# Substitutions in a nanobody designed against a rice ADF-H domain protein

The target is an ADF-H domain-containing protein from Oryzinae.

Target sequence: MTRVDAAATASTKQKPRTEPELCSSSSSSSSVSLSPFRCCAAAADLAPLPLPPSSAMANSSSGVAVHDDCKLKFNELQSKRMHRFITFAMDNKGKEIIVDKIGDRTTSYEDFTSSLPEGDCRFAIYDFDFVTAEDVPKSRIFYILWSPDNAKVRSKMLYASSNEKFKKELNGIQLELQATDASEISLDALKDRVK

Starting nanobody (VHH), numbered sequentially along the chain: QVQLQESGGGLVQAGGSLRLSCAASGIIISYNTAAWYRQTPGKQRERIAIITSHGIIAYVDSVKGRFTISRDDAKNTMYLQMNSLIPEDTAVYYCNLIRFRGDGAEEFWGRGTQVTVSS

Folding the sequences together gives this model.
């Protein structure tokens, strides 16, 4: 029999379980047929992922919370156009999204892009003013996931898994952009999205 | 209260230059989209130059290469440098600001300044 490359080598396996937390299986009172056929070691049982408890909690795939200041500052930008940009970061523990930097309306686009770290991820909001091909002035609020190649894999995964939840907390986003390097967050990249 | 005040208009001979200024109070030009319009007698007001808050600039073809829009954020003032003027540039020139709020926009206008280009 050829080697089994189970998706859960160790896949395992071993479903962790802790106190009342719903998703762990640290000690298994389960009578799962501990079967020879699959999934160890690092291989776990290939049972379906345990579902999170309530729909109110299901929006965060990583369990990351959103600090109230994020929505407050976004609303200042969206409703009153008080800021040019806002950046957001995970806190030191990776459990909460917090406001990182705020740029006022005098901030250049280059100041914004320079505020993004080369070695870590950020979420960002940028208020972009432009003129259409019909010479109509317009404004669009961009939501940007900055995920540079040099960032740690765990950071990239944490931001990616939190992206949809955080985006939904910010009511009024009009356009979205993901960027991994400076060319993908150029002013031309924004211009192309508003065409 | 928002106020826009144009200055720098006047009479100039064809081929000459003028620089118009628009000073703003009660609103910050660099936070908003700003434009210059002009109106000749018997015609509708025409937008001739525009600058967005992050510095994207556009001109109509009739002034491209001759006119330059700019701003001085420290003085909260917008400018229109007009070079190689021709009699067809004779008009009242207006300063305009557009402030986006929520999903809407507000426009603000100056009173205008006359530019007359003699042949």
């Amino acid at each position: 029999m050829t080697r089994v490359d189970a998706a859960a080598t160790a896949s395992t396996k071993q479903k962790p379980r802790t106190e009342p937390e719903l998703c762990s299986s640290s000690s298994s009172s389960s009578s799962v047929s501990l079967s020879p056929f699959r999934c160890c070691a690092a291989a776990a049982d290939l049972a379906p992922l345990p579902l999170p408890p309530s729909s109110a909690m299901a929006n965060s795939s990583s369990g990351v919370a959103v600090h109230d200041d994020c929505k407050l500052k976004f609303n200042e930008l969206q409703s009153k156009r008080m800021h040019r940009f806002i950046t957001f970061a995970m806190d030191n523990k990776g459990k909460e999204i917090i406001v990182d930097k705020i740029g006022d309306r005098t901030t250049s686009y280059e100041d914004f892009t320079s505020s993004l770290p080369e070695g870590d991820c950020r979420f960002a909001i940028y208020d972009f003013d432009f003129v259409t091909a019909e010479d109509v002035p317009k404004s669009r609020i961009f939501y940007i996931l900055w995920s540079p190649d040099n960032a740690k894999v765990r950071s990239k995964m944490l931001y990616a898994s939190s992206n949809e939840k955080f985006k939904k907390e910010l009511n009024g986003i009009q356009l979205e952009l993901q960027a991994t390097d400076a060319s993908e967050i150029s002013l031309d990249a924004l211009k192309d999205r508003v065409k | 209260q928002v106020q826009l005040q144009e200055s720098g208009g006047g009479l100039v001979q064809a081929g000459g230059s003028l620089r118009l200024s628009c000073a703003a109070s009660g609103i910050i030009i660099s936070y908003n989209t700003a434009a210059w319009y002009r109106q000749t007698p018997g015609k509708q007001r025409e937008r001739i130059a525009i600058i967005t808050s992050h510095g994207i600039i556009a001109y109509v073809d009739s002034v491209k290469g001759r006119f330059t829009i700019s701003r001085d954020d420290a003085k909260n003032t917008m400018y229109l440098q007009m070079n190689s003027l021709i009699p067809e540039d004779t008009a009242v020139y207006y300063c305009n600001l557009i402030r986006f709020r929520g999903d809407g926009a507000e426009e603000f206008w100056g009173r205008g300044t006359q530019v007359t280009v003699s042949s």

All structures are computed, and every change in binding reflects how a structure prediction model rates the variant's interface, not a measurement.

## Round 1: G102S

G102S, in CDR3 of the nanobody, is predicted to diminish binding relative to the starting design, which serves as the first reference. The backbone of G102 hydrogen bonds to target R81 and to the backbone of target S79. With serine, the model cannot place the nanobody reliably. Glycine may allow a backbone conformation or close approach that a side chain obstructs.

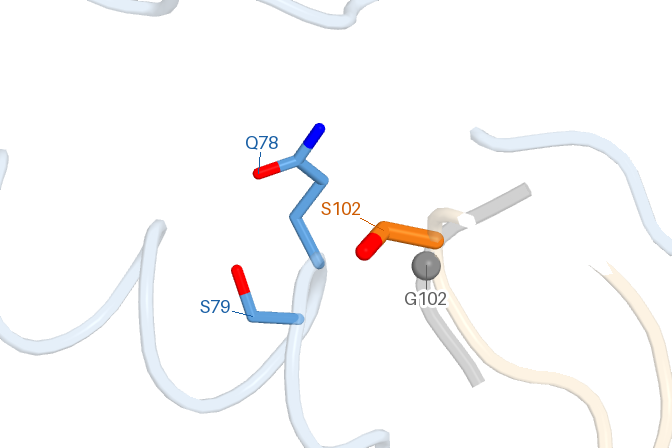
G102S beside target Q78 and S79, with the old side chain in gray, the new one in orange and target residues in blue. Only one of the repeated predictions is pictured each time, with dashes for its possible hydrogen bonds; only those that persist from model to model count as bonds in the text.

## Round 2: I56V

With I56V in CDR2, the modelled interaction gets weaker. I56 rests against F128 on a target strand and K191 on a target helix. Valine is only one carbon smaller, yet the variant has no dependable docked structure. The full reach of isoleucine may be needed here, and it is retained.

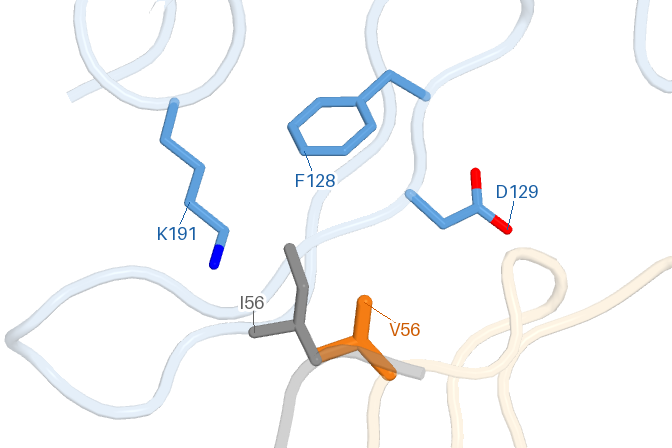
I56V with target F128, D129 and K191.

## Round 3: F100M

Predicted affinity is lower for F100M in CDR3. The phenylalanine lies across the target strand segment P137, K138 and S139, whereas the methionine variant's placement is uncertain. Methionine is also hydrophobic, but a flexible chain probably substitutes poorly for a flat ring on this surface. The reference is unchanged.

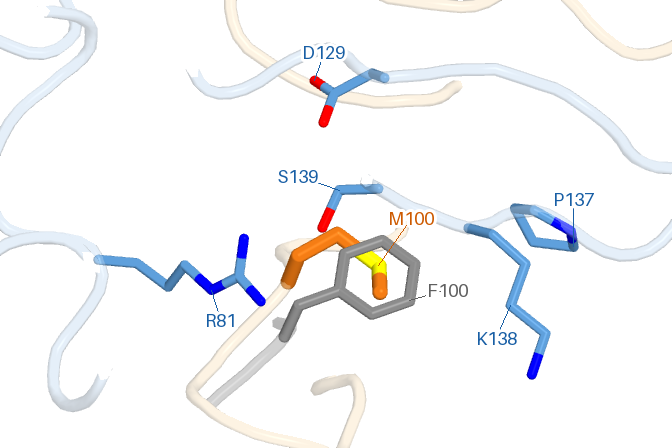
F100M with target R81, D129 and P137 to S139.

## Round 4: S30V+G102Y

The pair S30V+G102Y is expected to hurt binding and is set aside. In the reference, CDR1 residue S30 only grazes target R84, R105 and T106, while G102 makes its backbone bonds to target S79 and R81. No trustworthy arrangement emerges for the variant. Losing the glycine is a plausible cause given round 1, but the two effects cannot be separated.

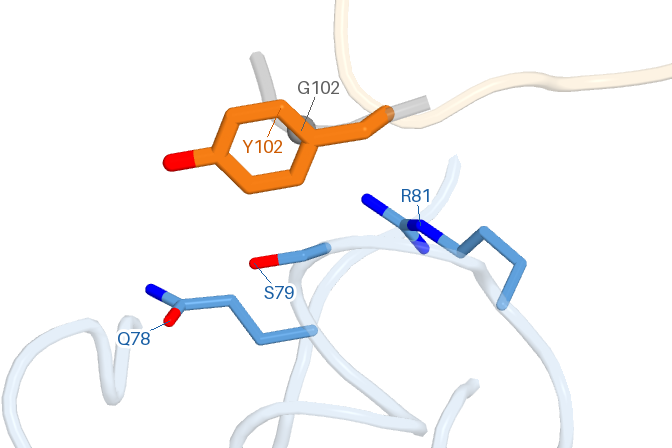
G102Y with target Q78, S79 and R81.

## Round 5: Y31P

Y31P in CDR1 is predicted to boost binding greatly and becomes the reference. Y31 lies against the target loop residues R105 and T106, with a backbone hydrogen bond to R105. Proline keeps contact with both, but the backbone bond now goes to R84 on a target strand. The nanobody settles into a different position, and its F100 gains contact with target D129. Proline's constrained ring may hold CDR1 in a shape that suits this fit.

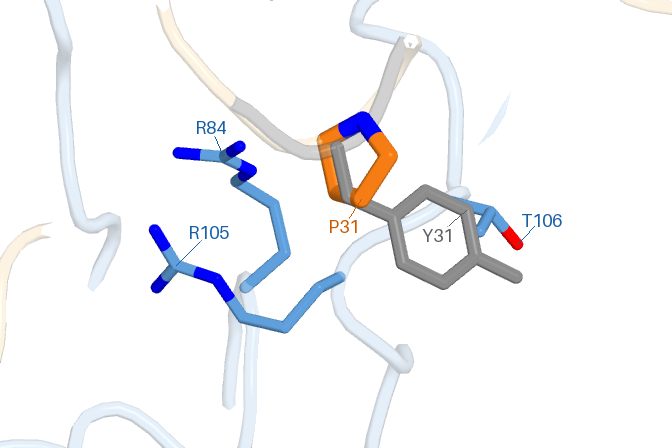
Y31P with target R84, R105 and T106, the old binder superimposed on the new pose.

## Round 6: R101K

R101K in CDR3 leaves predicted affinity essentially unchanged. Arginine brushes target K80 and R81, and lysine brushes only R81. Both are long, positive side chains beside positive target residues, so the exchange probably alters little. The reference keeps R101.

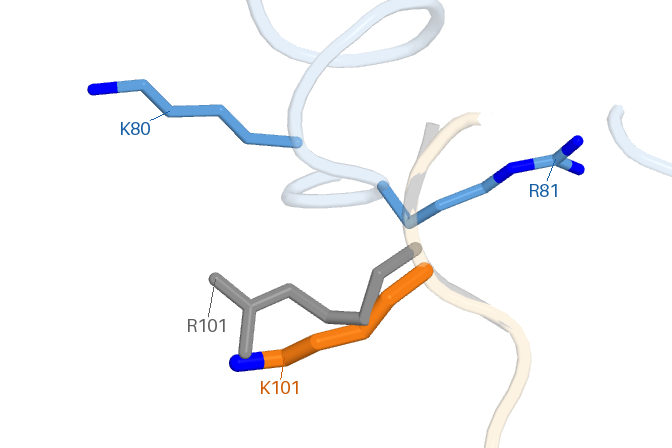
R101K with target K80 and R81.

## Round 7: I50L

The modelled interaction is about as strong with I50L in CDR2, which is not adopted. Leucine covers the same hydrophobic target residues as isoleucine, V131 and P137. Elsewhere, nanobody R101 gains a hydrogen bond to the backbone of target K80, and nanobody H54 loses contact with target R84. The patch appears to accept either branched side chain.

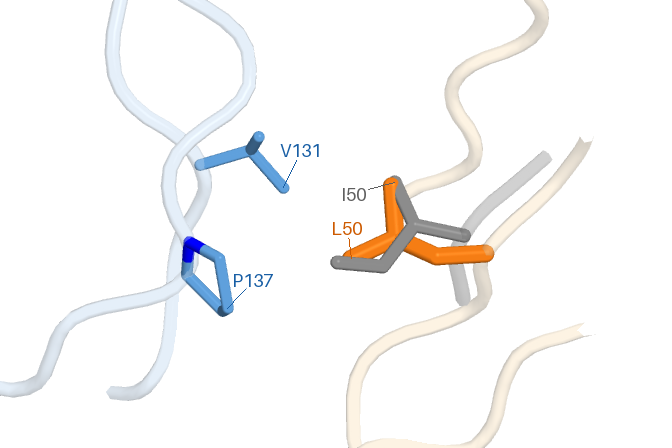
I50L with target V131 and P137.

## Round 8: Y59N

Y59N in CDR2 is expected neither to help nor to hurt appreciably. Neither tyrosine nor asparagine makes lasting contact with the target, which is consistent with indifference to so large a change in size. Y59 stays in the reference.

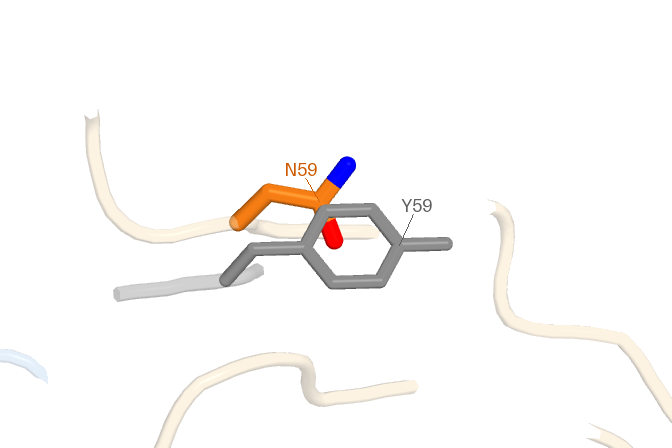
Y59N, with no target residue close enough to be drawn.

## Round 9: T52G

Predicted affinity is far lower with T52G in CDR2, so threonine is kept. T52 sits against the target strand at D129 and F130, and glycine leaves that spot unengaged. The nanobody moves, and its I50 and H54 lose contact with target P137 and R84, respectively.

Framework R47 trades its hydrogen bond to the backbone of target D135 for a salt bridge with that residue and a bond to the backbone of target T132. Framework Y37 also reaches D135. These gains do not compensate, suggesting that T52 helps seat CDR2 on the strand.

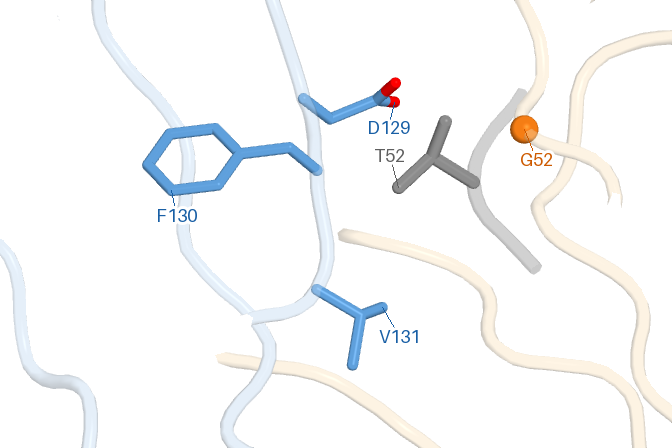
T52G with target D129, F130 and V131.

## Round 10: G55D

G55D in CDR2 is expected to enhance affinity and is carried forward. Neither glycine nor aspartate touches the target consistently, so the contacts do not explain the result. An effect on loop shape or overall charge is possible but unproven.

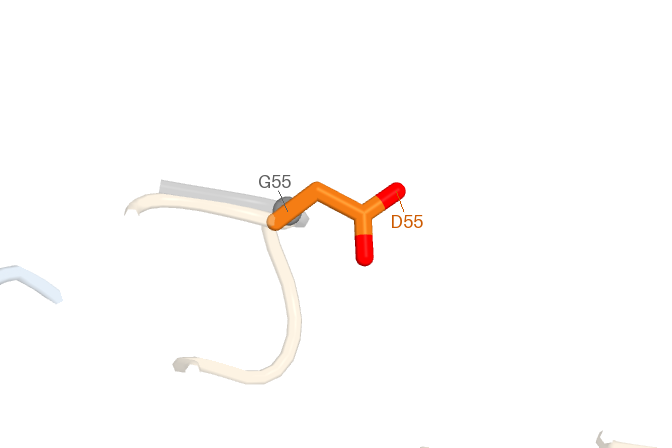
G55D, with no target residue near enough to be shown.

## Round 11: I56A

I56A is predicted to diminish binding. In the current reference, I56 contacts target F128, F130 and K191, while alanine keeps hold of none of them. Together with the valine result, this suggests that the target's aromatic residues and lysine chain call for a hydrophobic partner of sufficient length. I56 remains.

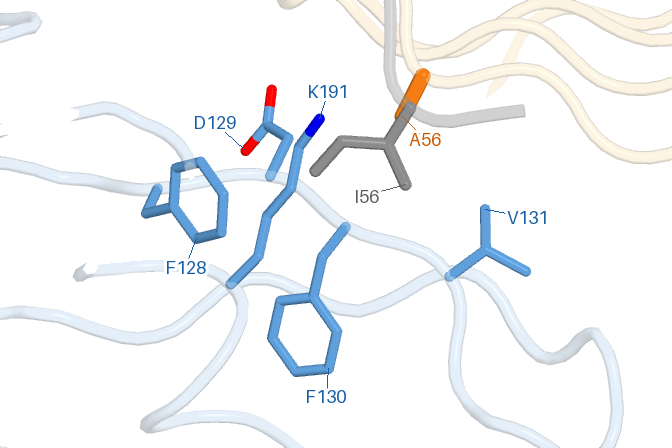
I56A with target F128 to V131 and K191.

## Round 12: F100D

The modelled interaction gets weaker with F100D, and the substitution is dropped. Aspartate contacts target R81 and forms a salt bridge with it, but gives up the ring's contacts with target D129, P137, K138 and S139. Neighboring CDR3 residues also let go: I98 leaves target P137, and G102 loses its backbone bonds to target S79 and R81. Nanobody I28 gains contact with target T106. The new charge pair seems a poor trade for a ring that may support the whole loop.

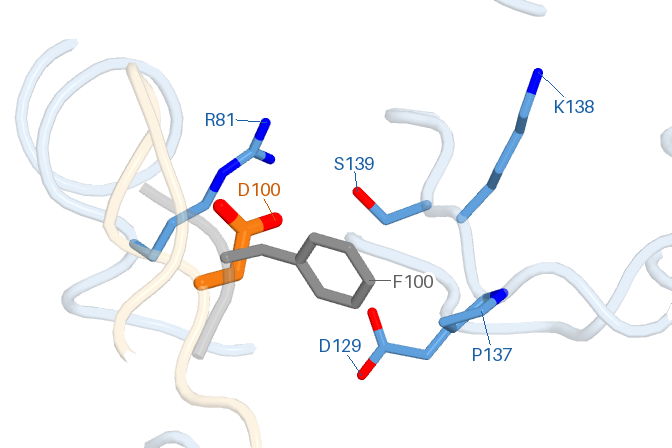
F100D with target R81, D129 and P137 to S139.

## Round 13: A58V

A58V in CDR2 is expected to help binding and joins Y31P and G55D in the reference. Alanine only skims target V131 and D135, whereas valine sits firmly against V131. Nanobody H54 also gains contacts with the target helix residues Y109 and L187, although I50 loses target P137. The added methyl groups plausibly fill space beside the hydrophobic V131.

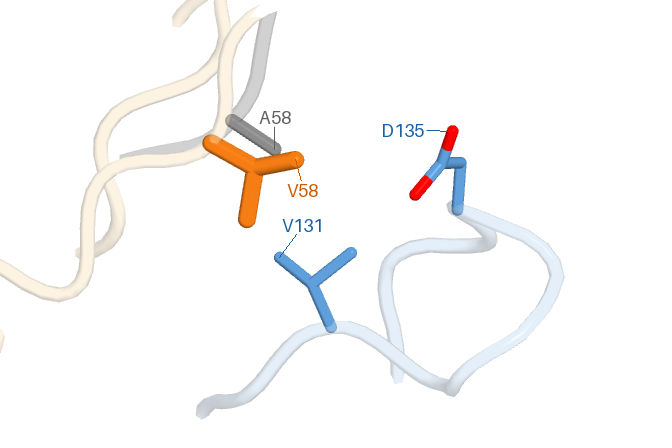
A58V with target V131 and D135.

## Round 14: I50Y+F100W

With I50Y+F100W, the modelled interaction gets much weaker, and neither substitution is kept. Tyrosine contacts target V131, as isoleucine does. Tryptophan preserves the contacts with target P137 to S139, adds R81, and hydrogen bonds to D129, which phenylalanine simply lies against.

The losses fall elsewhere in CDR2, where T52, I56 and V58 part from target D129, F130 and V131, respectively. The larger rings may prop that loop away from the strand, but neither is tested alone, so the responsibility cannot be assigned.

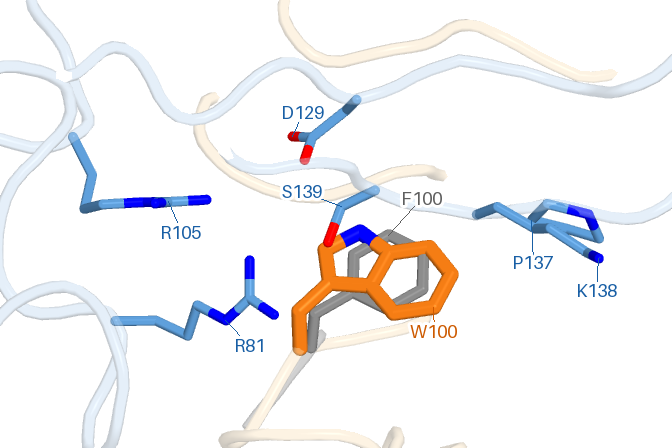
F100W with target R81, R105, D129 and P137 to S139.

## Round 15: P31Q

P31Q is expected to reduce affinity, so proline stays. Glutamine still touches target R105 but loses both the contact with T106 and the backbone hydrogen bond to R84. Nanobody H54 also separates from target L187. Since tyrosine lacks the R84 bond too, the result supports the inference that proline sets a useful CDR1 backbone shape.

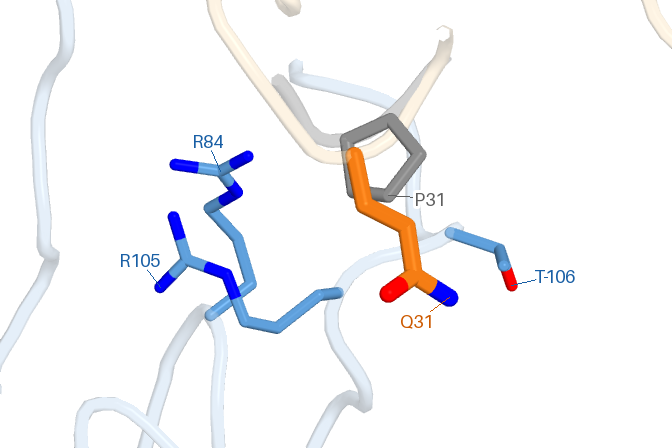
P31Q with target R84, R105 and T106.

## Round 16: T33V+R101I

Predicted affinity is higher with T33V+R101I, and both substitutions are carried forward. In CDR1, T33 makes only marginal contact with target D129 and P137, while valine, similar in shape but nonpolar, nestles against both. In CDR3, R101 hydrogen bonds to the backbone of target K80 in the current reference, whereas isoleucine merely brushes S79, K80 and R81.

Nanobody I50 regains target P137, and both H54 and the S53 backbone gain hydrogen bonds to target D129, although H54 loses target Y109. Closer packing at position 33 may contribute, as may removing a positive charge beside K80 and R81, but no variant isolates either.

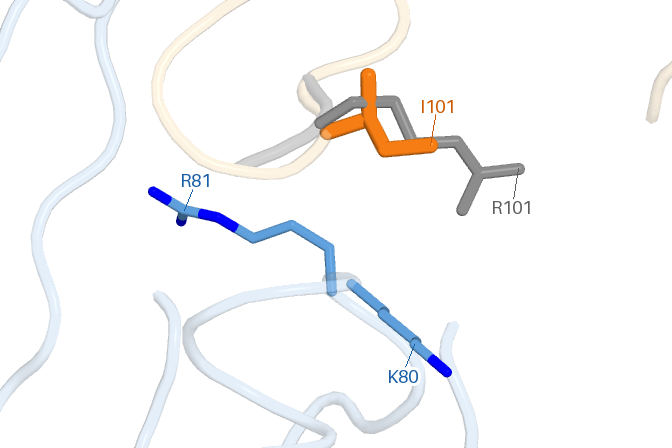
R101I with target K80 and R81, the old binder superimposed on the new pose.

## The resulting design: Y31P+T33V+G55D+A58V+R101I

The round 16 design is the best overall. Its predicted affinity is far higher than that of the starting nanobody, and its interface is modelled with confidence.

Final sequence: QVQLQESGGGLVQAGGSLRLSCAASGIIISPNVAAWYRQTPGKQRERIAIITSHDIIVYVDSVKGRFTISRDDAKNTMYLQMNSLIPEDTAVYYCNLIRFIGDGAEEFWGRGTQVTVSS

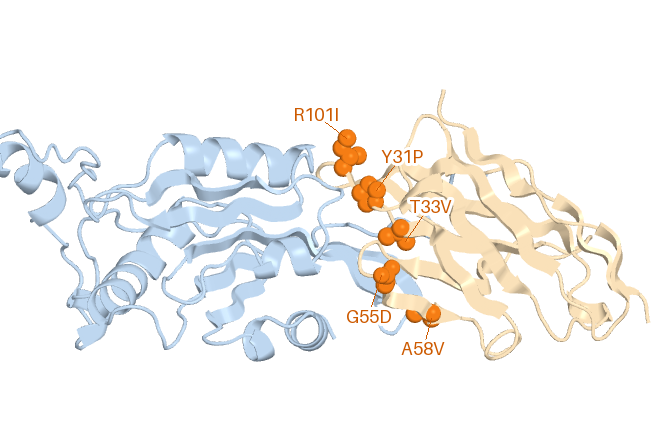
The whole final complex, with the target in pale blue, the binder in pale orange and side chains that differ from the start as orange spheres.

## What the predictions favor on this target

The interface centers on the target strand from F128 to V131 and the nearby P137 to S139. Along the former, the predictions favor threonine at nanobody position 52, a full-length isoleucine at 56 and valine at 58. Isoleucine or leucine suits position 50, beside target V131 and P137. S53 and H54 supply hydrogen bonds to target D129, and also to R84 and Y126, respectively, although neither is varied here.

In CDR3, the predictions favor phenylalanine at 100, over target P137 to S139, and glycine at 102, whose backbone bonds to target S79 and R81. In CDR1, they favor proline at 31, against target R105 and T106 with its backbone bonded to R84. V33 and I101 are supported only as a pair, and D55 is favored without a contact to explain it. Position 59 tolerates asparagine.

The changes to avoid are shortening the side chains at 52 or 56, adding one at 102, replacing the proline at 31 or the ring at 100, and enlarging 50 and 100 together. In these models, a new salt bridge or hydrogen bond does not make up for lost packing along the target's strands.